# A nanobody on the helices of a phage tail assembly chaperone

The surface this nanobody covers is largely helical, a mix of hydrophobic side chains, glutamines and charged residues. It belongs to the target, a phage tail assembly chaperone from Pseudomonas. All structures and binding effects here are computed, not measured in a laboratory.

Target sequence: MAKIKIAPAPTFGATVQIPRVGGESLAVGFTFKYLDRLALAAFIDQQQADAQVLVEGVDKRTVVEQAQAEIDVQVKNMLTVVDQWDFEDALGEDSLRALATTFAGAPEAVMSAYFQAYREARLGN

Starting nanobody: QVQLVESGGGLVQAGGSLRLSCAVSGRTDEIFQLGWFRQAPGKEREFVAGIYLLIDHPYVADSAKGRFTISRDNAKNSVYLQMDSLKPEDTALYYCAADGQWGPKKLSPNSPKLYWGQGTQVTVSS

Computed backbone of the complex, before any changes:
Amino acid sequence: MAKIKIAPAPTFGATVQIPRVGGESLAVGFTFKYLDRLALAAFIDQQQADAQVLVEGVDKRTVVEQAQAEIDVQVKNMLTVVDQWDFEDALGEDSLRALATTFAGAPEAVMSAYFQAYREARLGN
Amino acid sequence: QVQLVESGGGLVQAGGSLRLSCAVSGRTDEIFQLGWFRQAPGKEREFVAGIYLLIDHPYVADSAKGRFTISRDNAKNSVYLQMDSLKPEDTALYYCAADGQWGPKKLSPNSPKLYWGQGTQVTVSS
Repeated sequence: MAKIKIAPAPTFGATVQIPRVGGESLAVGFTFKYLDRLALAAFIDQQQADAQVLVEGVDKRTVVEQAQAEIDVQVKNMLTVVDQWDFEDALGEDSLRALATTFAGAPEAVMSAYFQAYREARLGN
Repeated sequence: QVQLVESGGGLVQAGGSLRLSCAVSGRTDEIFQLGWFRQAPGKEREFVAGIYLLIDHPYVADSAKGRFTISRDNAKNSVYLQMDSLKPEDTALYYCAADGQWGPKKLSPNSPKLYWGQGTQVTVSS
């Protein structure tokens, strides 16, 4: 067995259950970018800051404008950590936006699967 | 599904201490934050303390700052609320709560998909 370095694998996989209106959830394979402990904490900090901006602007936006602002943040987060996916569509900003727009629960499912992988690794200790 | 069972409540004199425990079972890899809320009679349920499990980052409400400490025991999937310098206004039913999906905001009574325990009573006498 080769020696083991303190160097994480750059990516990891998970299956995401994409919820749908009027149908069963879709099980879709994703490959995610690994963030080390400090980078992950910084990502969480950024998400908290973005969520605060969304809350502060709620009274100044129409319903459509608020939805668009939320989708923009969701796409930014997914672009940060999604490396590959098993949809036929090529991965990119436009297709992530289509995912978030078409399946409103998908961005939360993607992020939950991402962070659940880290939770599993800690519990497995 | 996740189940939460609180313990450690009771009657204590002002200035005293109590330690609440919350045992977490089920699909514990599906939760990301644990916290404590409380509800006094005739009042809204309010946030007390929470912790991000992945990064072990605790946070407390202003009313509890300096007096209450939240901690966890990784080996037992338990979270604890150490309450010191208790005041009669801390009298309430204390609930353990967990999120059911990732969200970046700190826990609040309006957080989506919260799992709740049944609560444990804390009574602080003068």

Numbering runs sequentially along each chain, without an antibody scheme. Each variant is built on and compared with the baseline, the best design so far.

## The stretch from target Q48 to V55

What does the binder edit H57->K do in CDR2?

Result: A predicted gain, and K57 joins the baseline. H57 has no stable contact with the target, while the longer lysine just reaches target Q48. Elsewhere, binder D29 shifts its packing from target Q116 to R119, and binder D56 loses its salt bridge to target R122. These mixed changes offer no clear explanation.

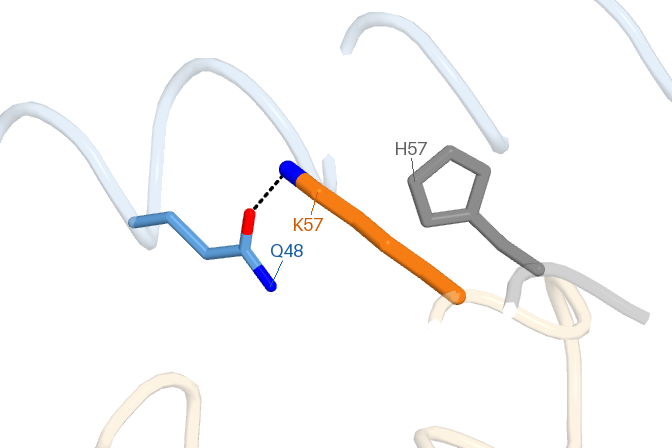
H57->K beside target Q48, with the old side chain gray, the new one orange and target residues blue. Here and below, any dashes link polar atoms that lie close in one sampled model; the text counts only contacts that most of the models share.

How does K105->Y fare in CDR3?

Result: Predicted binding is about level, so K105 stays. The lysine grazes target A51 and V55, and the tyrosine rests against both. A ring suits these nonpolar side chains, but the added contact brings no evident benefit here.

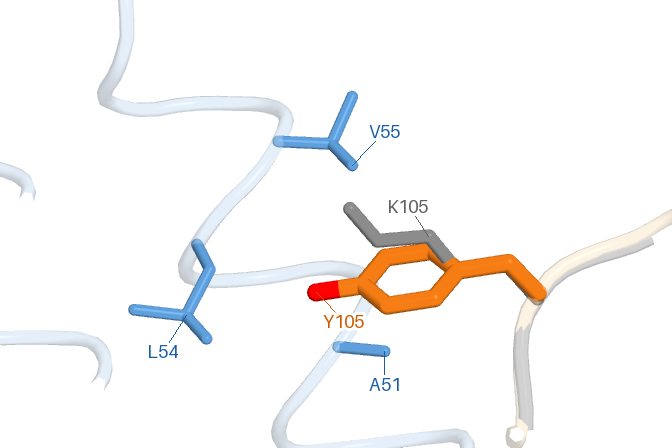
K105->Y with target A51, L54 and V55.

## Across the helices, from target I44 to R119

What about W102->Y, also in CDR3?

Result: This is a predicted loss. W102 lies against target I44, M111, S112 and F115, and hydrogen-bonds to target Q47 and, through the backbone, S112. Tyrosine keeps both bonds but drops I44, while binder L54 loses contact with target Y118. The larger tryptophan probably spans this hydrophobic patch better.

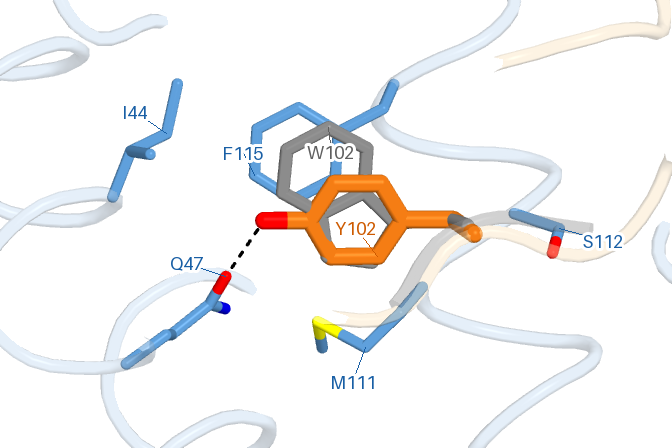
W102->Y among target I44, Q47, M111, S112 and F115.

What follows from L53->Y in CDR2?

Result: A large predicted loss. Leucine and tyrosine both lean on target R119, so the contacts do not explain it. The longer, rigid side chain may be hard for the loop to accommodate.

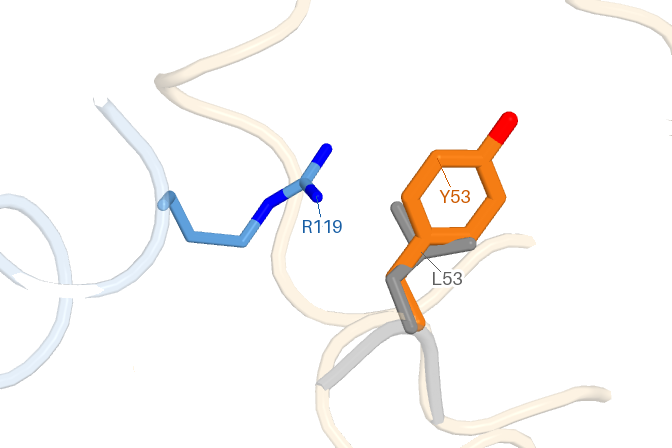
L53->Y next to target R119.

And Y52->S, one position earlier?

Result: The variant shows a large predicted loss. Y52 only brushes target Q48, and serine makes no lasting contact. Binder D29 also loses its hydrogen bond to target Q116 and its packing against R119, suggesting that the ring helps position the binding loops.

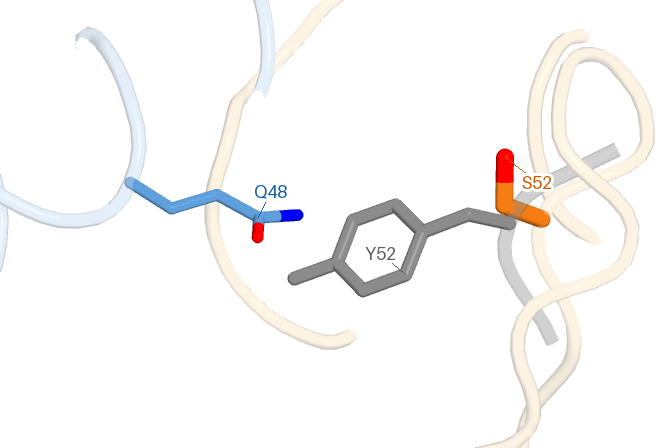
Y52->S near target Q48.

What happens with F32->V in CDR1?

Result: The predicted loss is large. F32 nestles among target S112, F115, Q116 and R119, whereas the valine variant cannot be placed reliably on the target. A short, branched side chain probably cannot fill the ring's space.

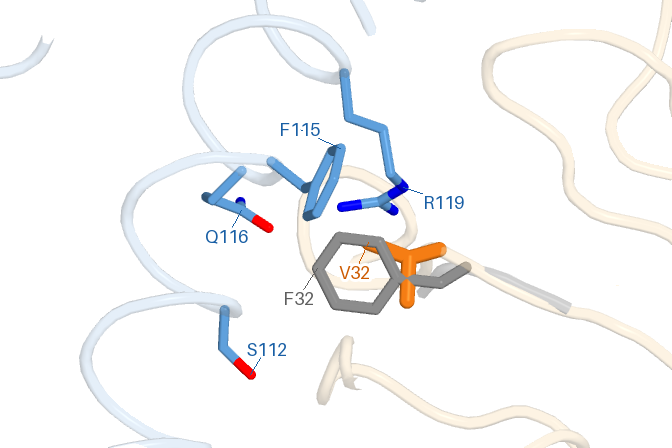
F32->V with target S112, F115, Q116 and R119.

How does F32->R do at the same site?

Result: Again a large predicted loss, and the bound arrangement is uncertain. Arginine has length but lacks the nonpolar ring that meets target F115, and it would bring positive charge near target R119. Either could hurt.

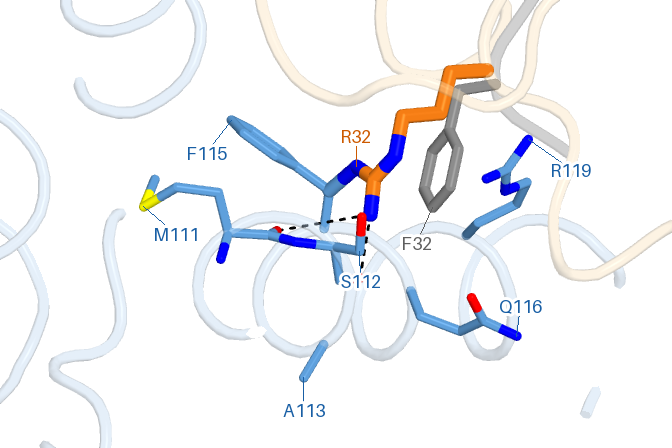
F32->R with target residues including S112, F115, Q116 and R119.

What comes of combining T28->S in CDR1 with L53->F and L54->A in CDR2?

Result: Together they give a large predicted loss. In the baseline, T28 makes a backbone hydrogen bond to target R119, L53 lies against that arginine, and L54 contacts target F115, Y118 and R119. The variant has no dependable bound model. Alanine would remove hydrophobic bulk, but no single edit can be blamed.

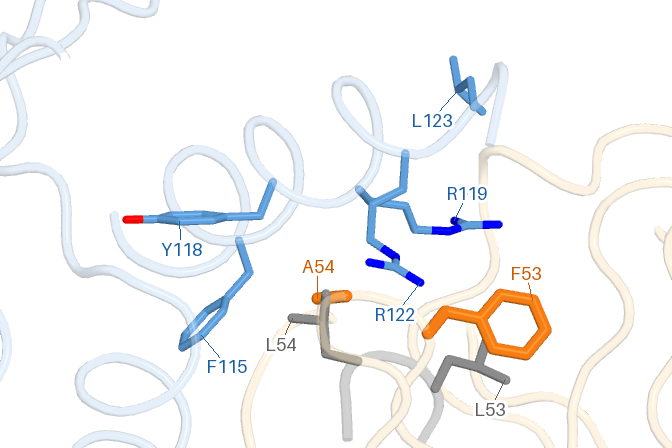
L54->A and L53->F with target F115, Y118, R119, R122 and L123.

What does L54->W do alone?

Result: It brings a large predicted loss. Leucine fits against target F115, Y118 and R119, but with tryptophan the nanobody finds no convincing placement. Both are hydrophobic, so size or shape is the likelier problem. The baseline still carries only H57->K.

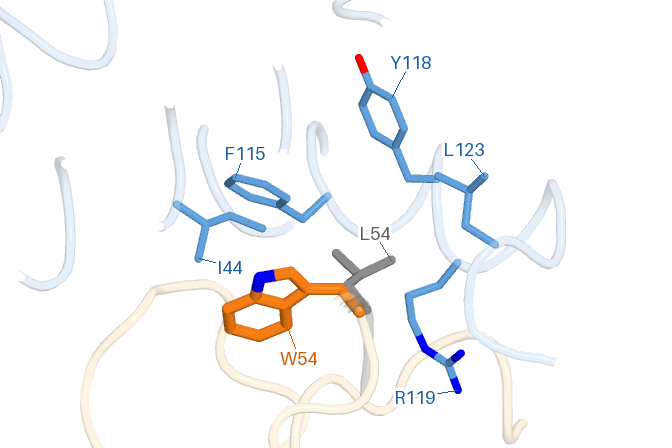
L54->W laid onto the earlier design's pose, with target I44, F115, Y118, R119 and L123.

## CDR1 and target Q116

How does E30->S affect the design?

Result: A predicted gain, and S30 is carried forward. Both side chains only skim target Q116. Binder K105 now settles against target A51, while binder D29 loses its hydrogen bond to Q116. Removing a negative charge may help a loop whose D29 already sits near target E120, though the contacts do not establish this.

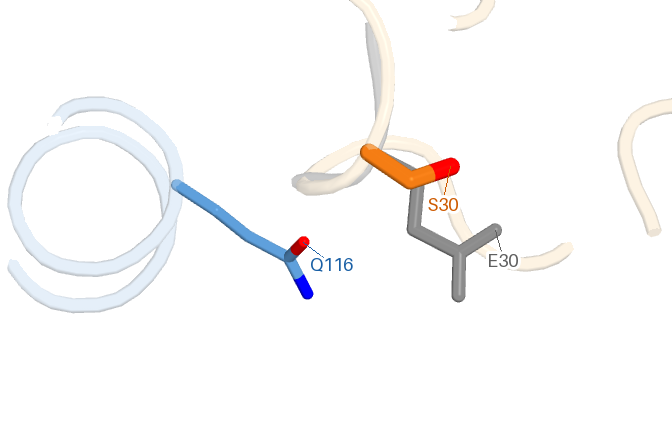
E30->S beside target Q116.

What if S30->R and F32->E come with Y52->R in CDR2?

Result: The trio produces a large predicted loss. S30 and Y52 lightly touch target Q116 and Q48, respectively, and F32 sits against target S112, F115, Q116 and R119. The variant's contacts are too uncertain to describe. Losing the rings is a plausible cause, given the earlier edits at 32 and 52, but the effects are not separated.

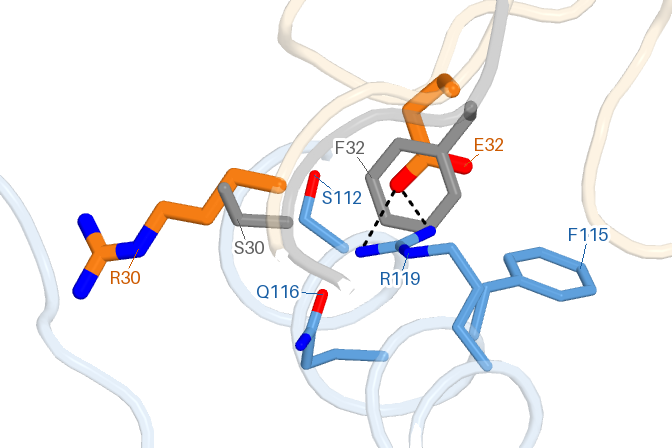
F32->E and S30->R with target S112, F115, Q116 and R119.

## The CDR3 and CDR1 flanks

What do D99->R, G103->S and K105->Y do together in CDR3?

Result: They yield a predicted gain, and all three enter the baseline. Positions 99 and 103 make no persistent target contact before or after. K105 meets target A51, while Y105 covers both A51 and V55.

Elsewhere, binder Y52 packs against target Q48, and binder K57 hydrogen-bonds to it. Binder D29 gains a backbone hydrogen bond to target Q116 and stops pressing on E120, while binder Q101 loses its hydrogen bond to target E108. K105->Y alone makes little difference on the earlier baseline, so the credit stays with the combination, which may reshape the loop.

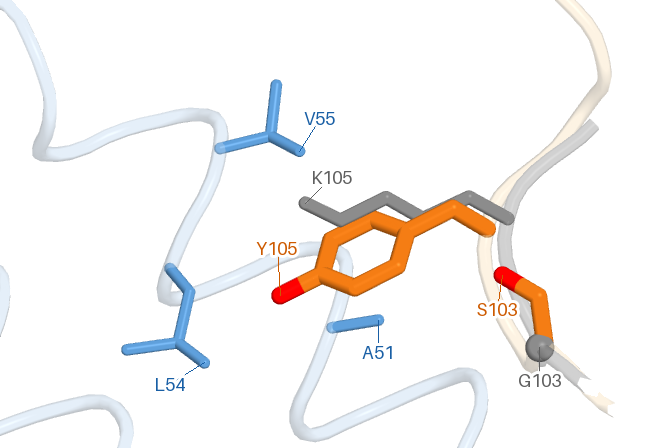
K105->Y and G103->S with target A51, L54 and V55.

How do D29->S and I31->A in CDR1 fare alongside Y105->R?

Result: The outcome is a predicted loss. S29 escapes the like charge of target E120 but gives up the backbone bond to Q116, only grazing target R119 and L123. A31 keeps its backbone bond to R119. R105 trades packing against target A51 and V55 for a salt bridge with target E70. Binder T28 also loses its bond to target R119, and binder Y52 its packing against target Q48. The better charge pairing apparently fails to cover these costs.

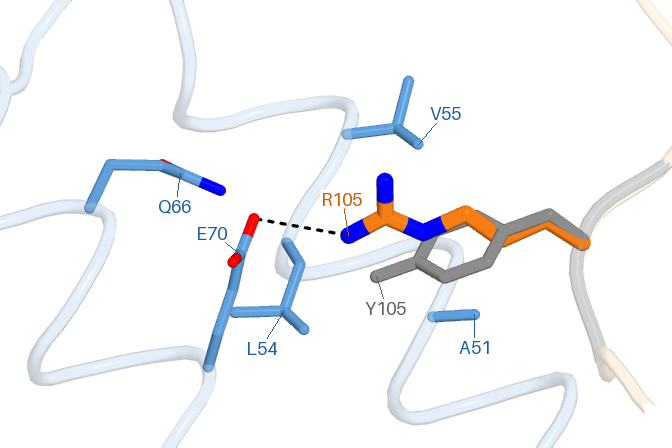
Y105->R with target A51, L54, V55, Q66 and E70.

What is the effect of P104->N in CDR3?

Result: A large predicted loss. Proline rests on target Q47, Q48 and A51. Asparagine keeps the first two and adds a hydrogen bond to Q47, but loses A51. Binder F32 gains contact with target S112, while binder D29 loses its backbone bond to target Q116. Proline's rigid, nonpolar ring may matter more than the new hydrogen bond.

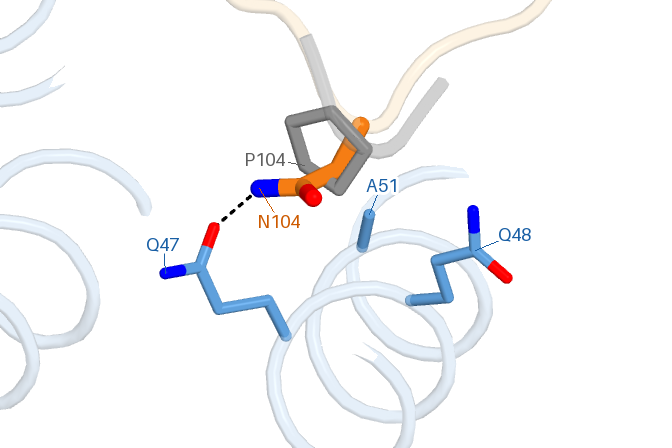
P104->N with target Q47, Q48 and A51.

What does T28->S do by itself in CDR1?

Result: The prediction is essentially unchanged, and the baseline keeps T28. Either residue hydrogen-bonds to target R119 through the backbone, so threonine's methyl group seems dispensable. This points toward the CDR2 edits as the trouble in the earlier combination with T28->S, although the baseline differs.

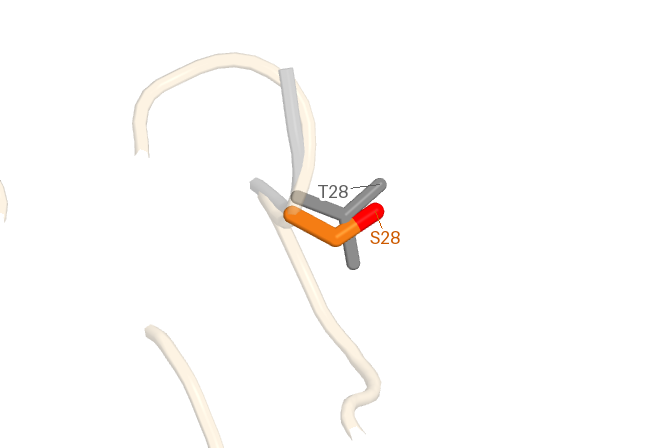
T28->S, with no target residue close enough to draw.

## The whole interface

The best design carries E30->S, H57->K, D99->R, G103->S and K105->Y. It shows a large predicted gain over the start, with a confidently modelled interface.

Final nanobody: QVQLVESGGGLVQAGGSLRLSCAVSGRTDSIFQLGWFRQAPGKEREFVAGIYLLIDKPYVADSAKGRFTISRDNAKNSVYLQMDSLKPEDTALYYCAARGQWSPYKLSPNSPKLYWGQGTQVTVSS

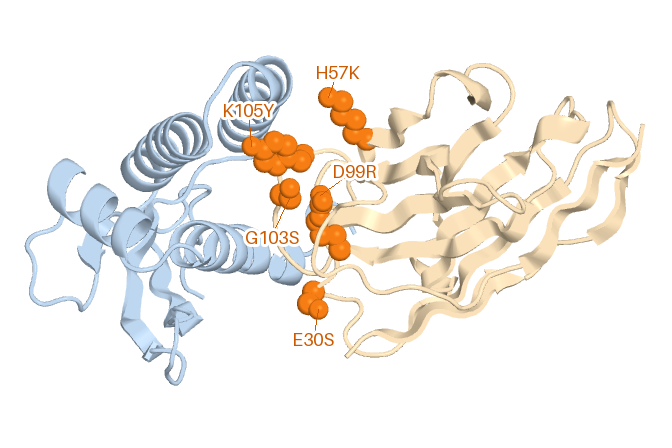
The final complex, with the target pale blue, the binder pale orange and side chains that differ from the start as orange spheres.

The predictions favor a hydrophobic core around target F115, formed by the binder's phenylalanine at 32, leucine at 54 and tryptophan at 102. Beside it, they prefer tyrosine at 52, leucine at 53 and proline at 104, with CDR1 backbone hydrogen bonds to target Q116 and R119.

The predicted gains lie around that core: a small, neutral serine at binder position 30, a lysine at 57 that reaches target Q48, and binder R99, S103 and Y105 as a set. The predictions argue against shrinking the aromatic residues at 32, 52 and 102, putting charge at 32, or swapping the CDR2 leucines for bulky rings. They also caution against giving up nonpolar packing for a new hydrogen bond or salt bridge.